The target is the DUF2884 domain-containing protein from Photobacterium.

Target sequence: MLLRFCGFKIAVVGFALSFGVQANEAPVCQLEWHNNLSMQDGALNLELEGESFQIKPSGQLYFGVHKVRLSDDQSALLADYHRLMVDDLPYTLSHSQLIDQELCDRVAMRQAKESEIQSLIPALKRWQSVTLD

Starting minibinder sequence: SEEMIRRLLSNLRLFLEKGQINPANQAMSVLAVISDDPEIKELAREYKEFQERYEKAGPEERKRLMREFARKLA

The predicted pose of the binder on its target:
Amino acid sequence: MLLRFCGFKIAVVGFALSFGVQANEAPVCQLEWHNNLSMQDGALNLELEGESFQIKPSGQLYFGVHKVRLSDDQSALLADYHRLMVDDLPYTLSHSQLIDQELCDRVAMRQAKESEIQSLIPALKRWQSVTLD
Amino acid sequence: SEEMIRRLLSNLRLFLEKGQINPANQAMSVLAVISDDPEIKELAREYKEFQERYEKAGPEERKRLMREFARKLA
């Protein structure tokens, strides 16, 4: 009776390990890079469709040299986005070649914030920095 | 941290080798912000010169310029 259980357990373990190895070779998620952005003097510089935007830490938005008039809610959203990006860019760029679950979760959170921006700020309706496929 | 700087430098090289200019620009801008290392400051200056040449170049010259800069990081 014990030999039958041992034989069954060994076969199950071997089968499970084979599937585990194959799963580890698949990417956790896939990234697609879109519009250019950079960090300069505490601001986020965004390039969108040949136009240049800048988000200050306060949430002020500039289109070229022109200050874009925003509501308090729109400015607060962009201030939150600026804070997120300052914290997130070093991680997501340093881990882009060895994609793990934390990278995928961070990109998903960035996409969600960018979706809020697209919904609430007409000038940034098409803004995307990176997406998950 | 110094591990993050090493990863960013490695990924900057790989982005340029793959012709992915947008994430390459982002990685360099982050490096310039998070590091006070004089070697990184010099790299950022050289990268700005590369960007100026890149903007004036056509598609084939852009690929060559990216590969050339990536070799500096090897």
């Amino acid at each position: 009776m014990l030999l039958r259980f041992c034989g069954f357990k060994i076969a199950v373990v071997g089968f499970a390990l084979s599937f585990g190895v194959q799963a580890n070779e698949a990417p956790v998620c896939q990234l697609e890079w879109h519009n250019n952005l950079s960090m300069q003097d505490g601001a986020l510089n965004l390039e969108l469709e040949g136009e240049s935007f800048q988000i200050k830490p306060s949430g002020q938005l500039y289109f070229g040299v022109h200050k874009v008039r925003l509501s308090d809610d729109q400015s607060a959203l962009l201030a939150d986005y600026h804070r997120l990006m300052v914290d997130d860019l070093p991680y997501t760029l340093s881990h882009s070649q060895l994609i793990d679950q934390e990278l995928c979760d961070r990109v998903a959170m960035r996409q969600a914030k960018e979706s809020e921006i697209q919904s609430l700020i007409p000038a940034l309706k098409r803004w995307q920095s990176v997406t998950l496929d | 941290s110094e591990e993050m700087i090493r990863r960013l430098l490695s990924n900057l090289r790989l982005f340029l080798e793959k012709g992915q200019i947008n994430p390459a620009n982002q990685a360099m801008s982050v490096l310039a912000v998070i590091s006070d290392d004089p070697e990184i400051k010099e790299l950022a200056r050289e990268y700005k010169e590369f960007q100026e040449r890149y903007e004036k170049a056509g598609p084939e010259e852009r690929k060559r310029l990216m590969r050339e800069f990536a070799r500096k990081l090897a």

All structures and binding outcomes here are computed predictions, not measurements.

In the starting binder, M4 rests on target P90, N11 hydrogen-bonds to target S96 and the backbone of L93 and S94, and S29 bonds to the backbone of target M39. Binder Q20, in a loop, has no steady partner. Does M4R/N11F/Q20M/S29T weaken the interaction?

Prediction: Yes, it weakens greatly, and the starting design remains the baseline. The mutant cannot be placed reliably on the target. Phenylalanine cannot make asparagine's side-chain hydrogen bonds and needs more room, but any of the four mutations could be responsible.

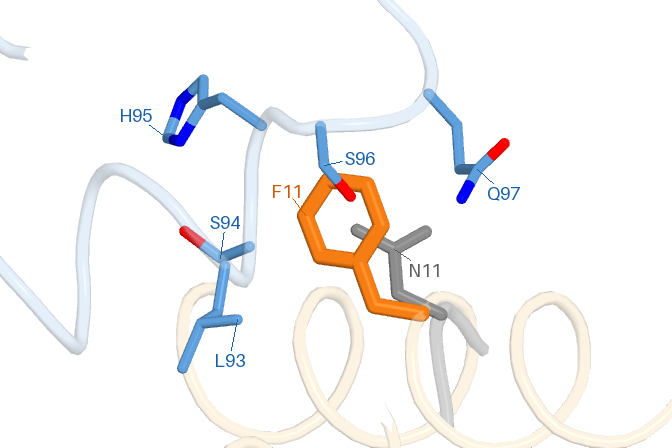
N11F is overlaid on the earlier pose beside target L93 to Q97, with the old side chain gray, the new one orange and target residues blue. Dashes in these pictures mark polar contacts in a single prediction; a bond that most other predictions lack is treated as absent in the text.

On binder helix 1, L8, N11 and F15 all meet target L93 and its neighbors, while N25 on helix 2 grazes target N36. Is the L8K/N11E/F15M/N25Q mutant worse at binding than the baseline?

Prediction: Yes, far worse. No dependable pose emerges. One plausible cost is bringing two charged side chains, which prefer water, up against the nonpolar target L93.

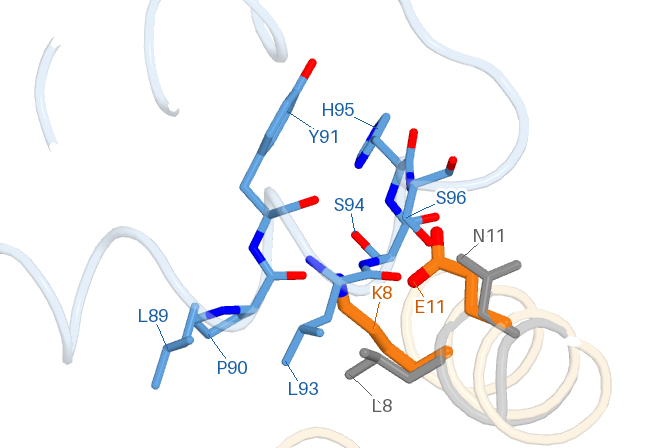
N11E and L8K are overlaid on the earlier pose near target P90, L93, S94 and S96.

Along binder helix 1, I5 has no steady contact, L8 touches target L93 and S94, N11 makes its hydrogen bonds, and L14 lies against target Q97. I5A/L8I/N11A/L14H: keep or toss?

Prediction: Keep; modelled binding improves greatly, and this mutant becomes the baseline. I8 reaches target P90 as well as L93 and S94, A11 only brushes the surface, and H14 stays against target Q97. On helix 2, binder N22, Q26 and V30 gain target N35, L89 and M39, respectively. Isoleucine's branch near the backbone and alanine's small size may let both helices settle closer, outweighing the lost hydrogen bonds, though no mutation is tested alone.

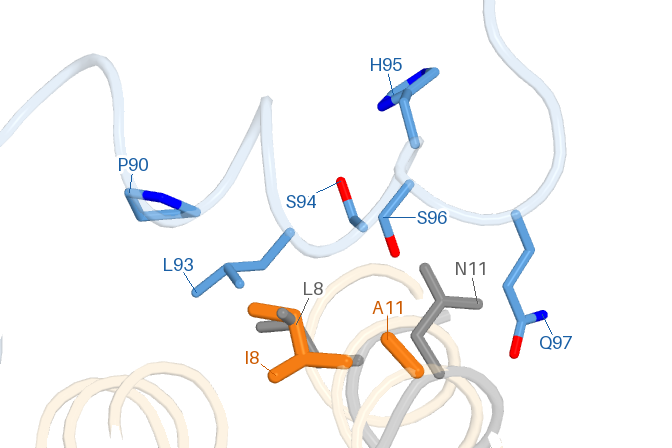
N11A and L8I are shown with target P90, L93, S94, S96 and Q97.

Binder I8 now spans target P90, L93 and S94, K18 has no regular partner, and Q20 grazes target W33. Would I8L/K18R/Q20M help or hurt the interaction?

Prediction: Hurt, and badly. M20 gains a firmer contact with target W33, but L8 misses target P90, binder Q26 loses target L89, and binder V30 loses target M39. Leucine and isoleucine are the same size, so the shape at position 8 may be what matters.

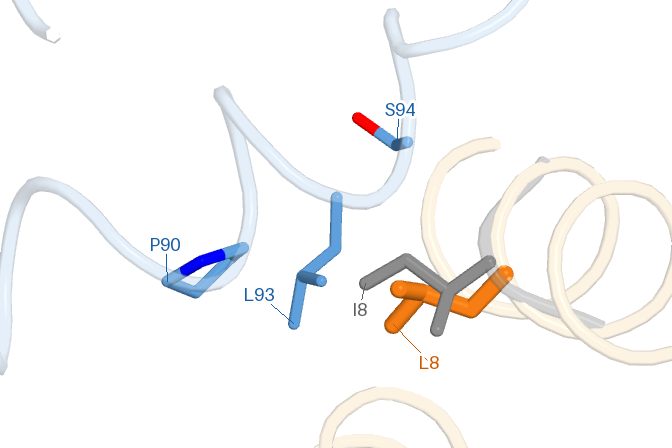
I8L is shown beside target P90, L93 and S94.

While binder I8 sits on the target helix, N22 hydrogen-bonds to the backbone of target H34 and touches N35 and N36 in the same loop. Binder N25 also meets target N36. What's the likely effect of I8T/N22E/N25Y?

Prediction: Likely a large loss in binding. The mutant's placement is uncertain. Threonine keeps isoleucine's branching but is smaller and polar, which may suit this patch poorly; the new charge and bulk beside the target loop could also contribute.

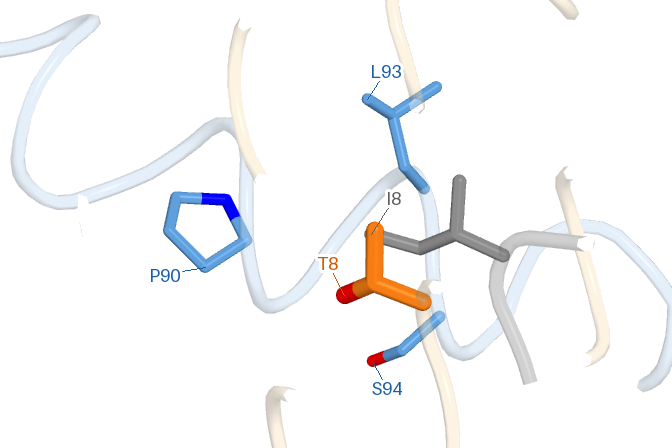
I8T is shown with target P90, L93 and S94.

Binder I8 contacts target P90, L93 and S94, A11 skims target L93, S96 and Q97, and H14 meets target Q97. E49, on binder helix 3, has no steady contact. Is it true that I8L/A11N/H14L/E49R would leave binding unaffected?

Prediction: No, binding is expected to drop sharply. N11 regains its bonds to the target backbone, and binder F15 picks up target L93. However, L8 misses target P90, and helix 2 gives up its added contacts with target N35, L89 and M39. Close packing seems to be worth more here than those hydrogen bonds.

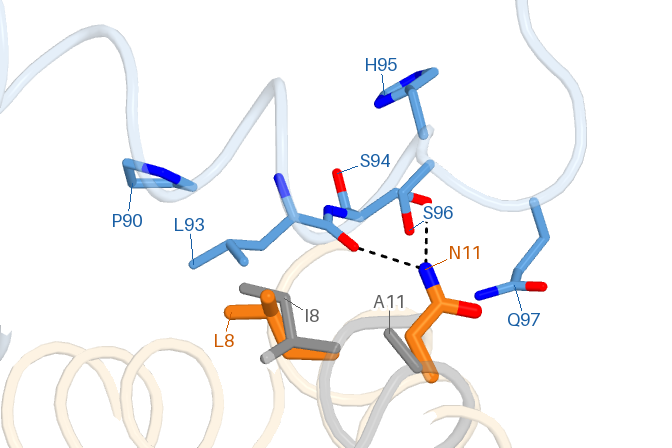
I8L and A11N are shown with target P90 and L93 to Q97.

On binder helix 2, N25 touches target N36, Q26 nestles among target L37, L89 and L93, V33 meets target M39, and I34 grazes target P90. Does N25M/Q26I/V33W/I34E weaken the interaction?

Prediction: Yes, by a wide margin. The binder shifts, with M25 and I26 reaching target S38 and the new tryptophan reaching target V86. That bulky ring may displace the helix, and E34 puts a charge near the nonpolar target P90. New contacts need not mean a better fit.

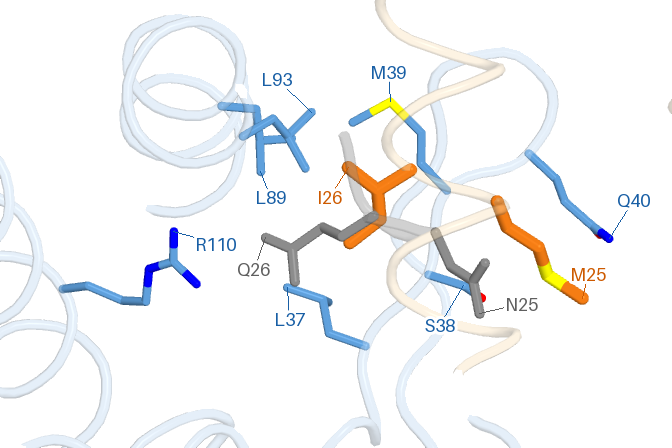
Q26I and N25M are shown among target L37, S38, M39, L89 and L93.

Binder M4 leans on target P90, while N22 and S29 hydrogen-bond to the backbone of target H34 and M39, respectively. D36, in a binder loop, has no lasting contact. Is the M4A/N22E/S29G/D36E mutant worse at binding than the baseline?

Prediction: Yes, much worse. No convincing complex forms in the model. Glycine removes serine's hydroxyl and tends to loosen helices, alanine offers less nonpolar surface, and glutamate adds charge by the target loop; any of these could matter.

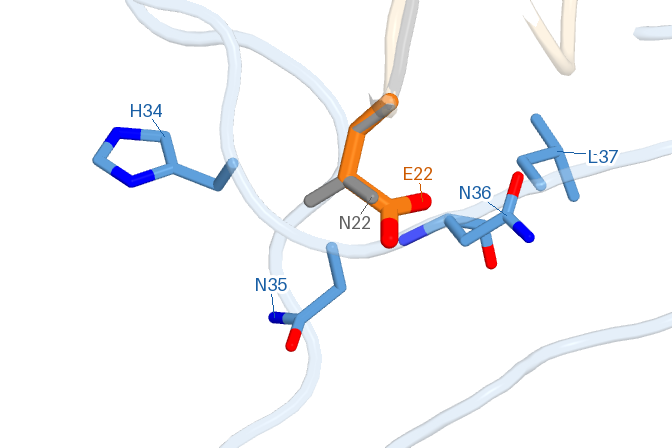
N22E is overlaid on the earlier pose beside target H34 to L37.

R7 on binder helix 1 lies against target S94, N22 holds the target loop at H34, and S29 meets the target strand at S38 and M39. R7K/N22D/S29N: keep or toss?

Prediction: Toss; computed binding worsens greatly. Although the mutations look conservative, the pose becomes unreliable. Aspartate lacks asparagine's hydrogen-bond donor, and asparagine may be too large for serine's place against the strand.

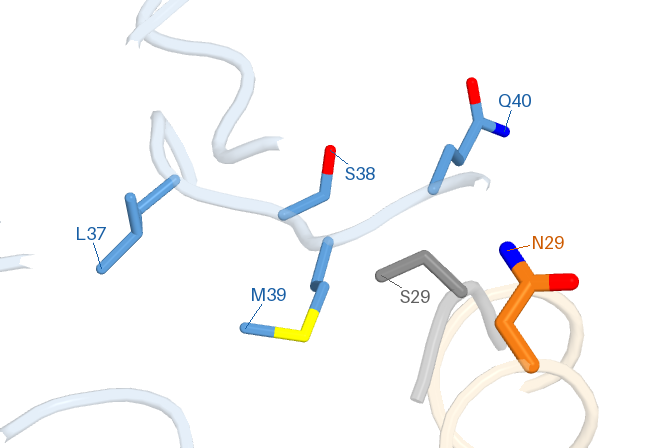
S29N is shown beside target L37, S38, M39 and Q40.

Binder I8 covers target P90, L93 and S94, H14 rests on target Q97, and K18 has no steady partner. Would I8L/H14W/K18R help or hurt the interaction?

Prediction: Hurt, severely. W14 keeps the contact with target Q97, and R18 finds none. Once more L8 misses target P90, while binder Q26 and V30 lose target L89 and M39, respectively. The recurring pattern points to I8L, although it always comes with other mutations.

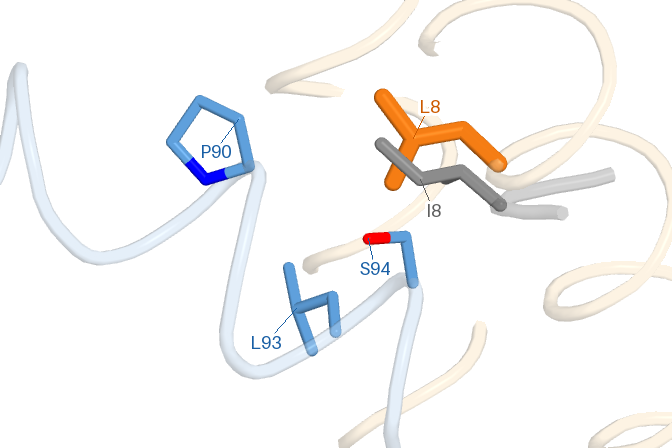
I8L is shown against target P90, L93 and S94.

Binder I8 and Q26 share target L93, with Q26 also touching target L37 and L89. Binder N22 bonds to target H34, and V33 meets target M39. What's the likely effect of I8Y/N22Q/Q26F/V33L?

Prediction: Likely a steep loss in binding. There is no trustworthy pose to inspect. All four side chains grow, two into aromatic rings, so crowding is a reasonable guess.

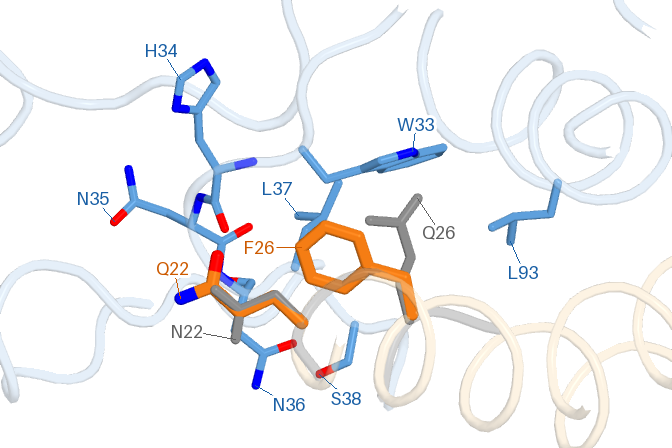
Q26F and N22Q are overlaid on the earlier pose near target W33 to S38 and L93.

Binder H14 touches target Q97 and N25 touches target N36, while A32 on helix 2 and Q51 on helix 3 make no consistent contact. Is it true that H14E/N25A/A32R/Q51R would leave binding unaffected?

Prediction: Yes, essentially unaffected, and the baseline stays. E14 adds a hydrogen bond to target Q97, and A25 only skims target S38 and M39. Binder N22 moves its backbone bond from target H34 to N35, and binder F15 trades target W33 for L93. Positions 14 and 25 appear tolerant, unless gains and losses cancel.

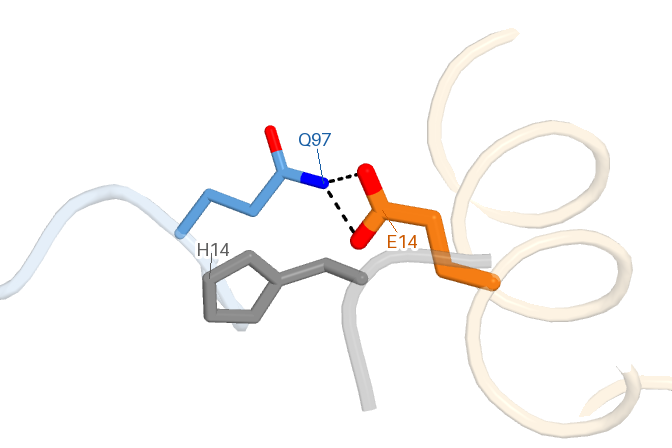
H14E is shown beside target Q97.

On binder helix 1, S10 hydrogen-bonds to target Q97. Neither K18 on that helix nor E42 on helix 3 has a steady contact. Does S10E/K18D/E42R weaken the interaction?

Prediction: No, the modelled interaction tightens, and this mutant becomes the baseline. None of the new side chains holds on to the target, so the bond to target Q97 is lost, while binder S29 gains packing against target M39. The contacts do not clearly explain the gain; redistributed surface charge may play a part.

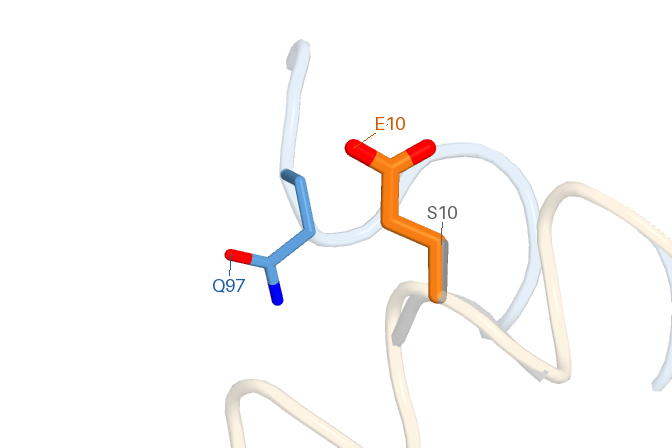
S10E is shown with target Q97.

Binder P23, near the start of helix 2, rests on target W33, which binder Q20 also grazes. D18 and R42 have no regular target partners. Is the D18E/Q20K/P23G/R42E mutant worse at binding than the baseline?

Prediction: Yes, far worse. The pose shifts: K20 has no steady contact, G23 only brushes target N35, binder F15 loses target W33 and S96, and N22 loses its bond to target H34. Swapping rigid proline for flexible glycine may remove both a surface for the tryptophan and a brace for the helix, though the other mutations may share the blame.

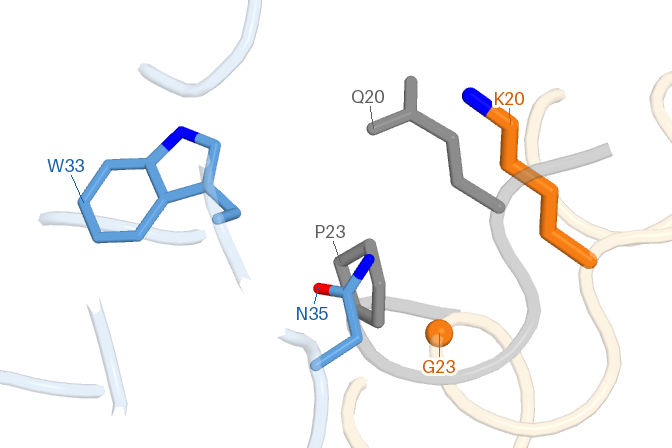
P23G and Q20K are shown with target W33 and N35.

Binder V30 sits in a nonpolar patch formed by target M39, L89, P90 and L93. Binder I8 shares that patch, I34 grazes it at P90, and H14 meets target Q97. I8A/H14F/V30R/I34V: keep or toss?

Prediction: Toss; expected binding falls a long way. The mutant finds no reliable placement. A long, charged arginine probably fits poorly in valine's hydrophobic niche, and alanine at position 8 would cover less of it.

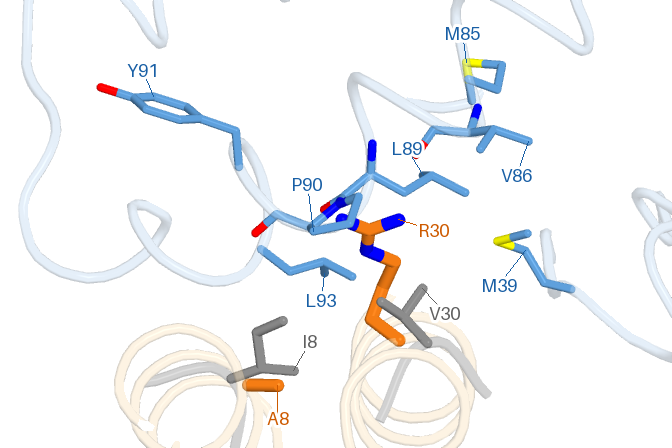
V30R and I8A are overlaid on the earlier pose among target M39, L89, P90 and L93.

Binder M4, I8 and V30 all touch target P90, and F15 lies against target W33 and S96. Would M4I/I8L/F15L/V30L help or hurt the interaction?

Prediction: Hurt, heavily. Every side chain stays hydrophobic, yet the pose is no longer dependable. This suggests that the surface needs particular shapes, though the effect of I8L cannot be separated from the rest.

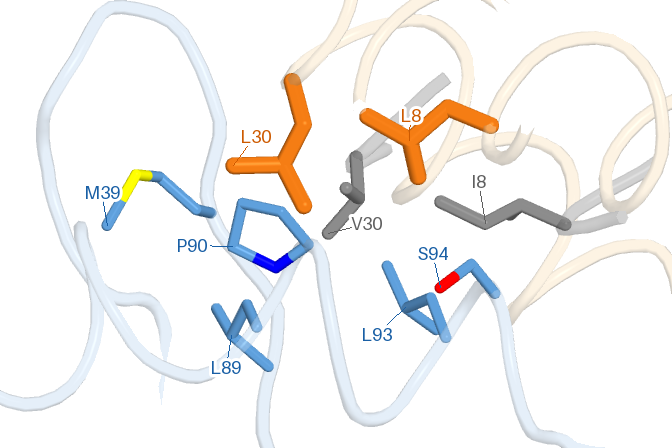
V30L and I8L are shown with target M39, L89, P90, L93 and S94.

The best design overall combines I5A/L8I/N11A/L14H with S10E/K18D/E42R. It has a confidently modelled interface and is predicted to bind far better than the starting design.

Final sequence: SEEMARRILEALRHFLEDGQINPANQAMSVLAVISDDPEIKRLAREYKEFQERYEKAGPEERKRLMREFARKLA

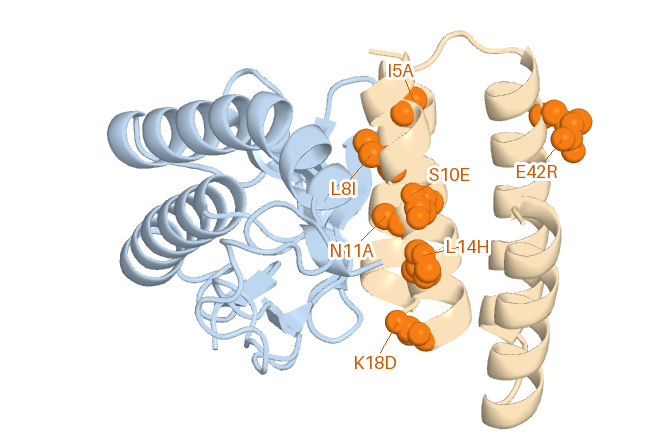
The whole final complex is shown with the target pale blue, the binder pale orange and the side chains that differ from the start as orange spheres.

The predictions favor a binder that fits two helices closely against target M39, L89, P90 and L93. Isoleucine at binder position 8 and valine at 30, both nonpolar and branched near the backbone, occupy the center, supported by M4, R7, Q26 and A27. A small alanine at 11 accompanies the better designs.

Around that center, the predictions favor keeping binder N22 and S29, short neutral side chains that hydrogen-bond to the target backbone, and the rings of F15 and P23 against target W33. Binder positions 14 and 25 appear more forgiving, and hydrogen bonds to target Q97 seem optional.

They disfavor mutants with leucine at binder position 8, added charge or bulk at 8, 11, 22 or 30, or glycine at 23 or 29. Because every mutant carries several mutations, each of these preferences remains an inference.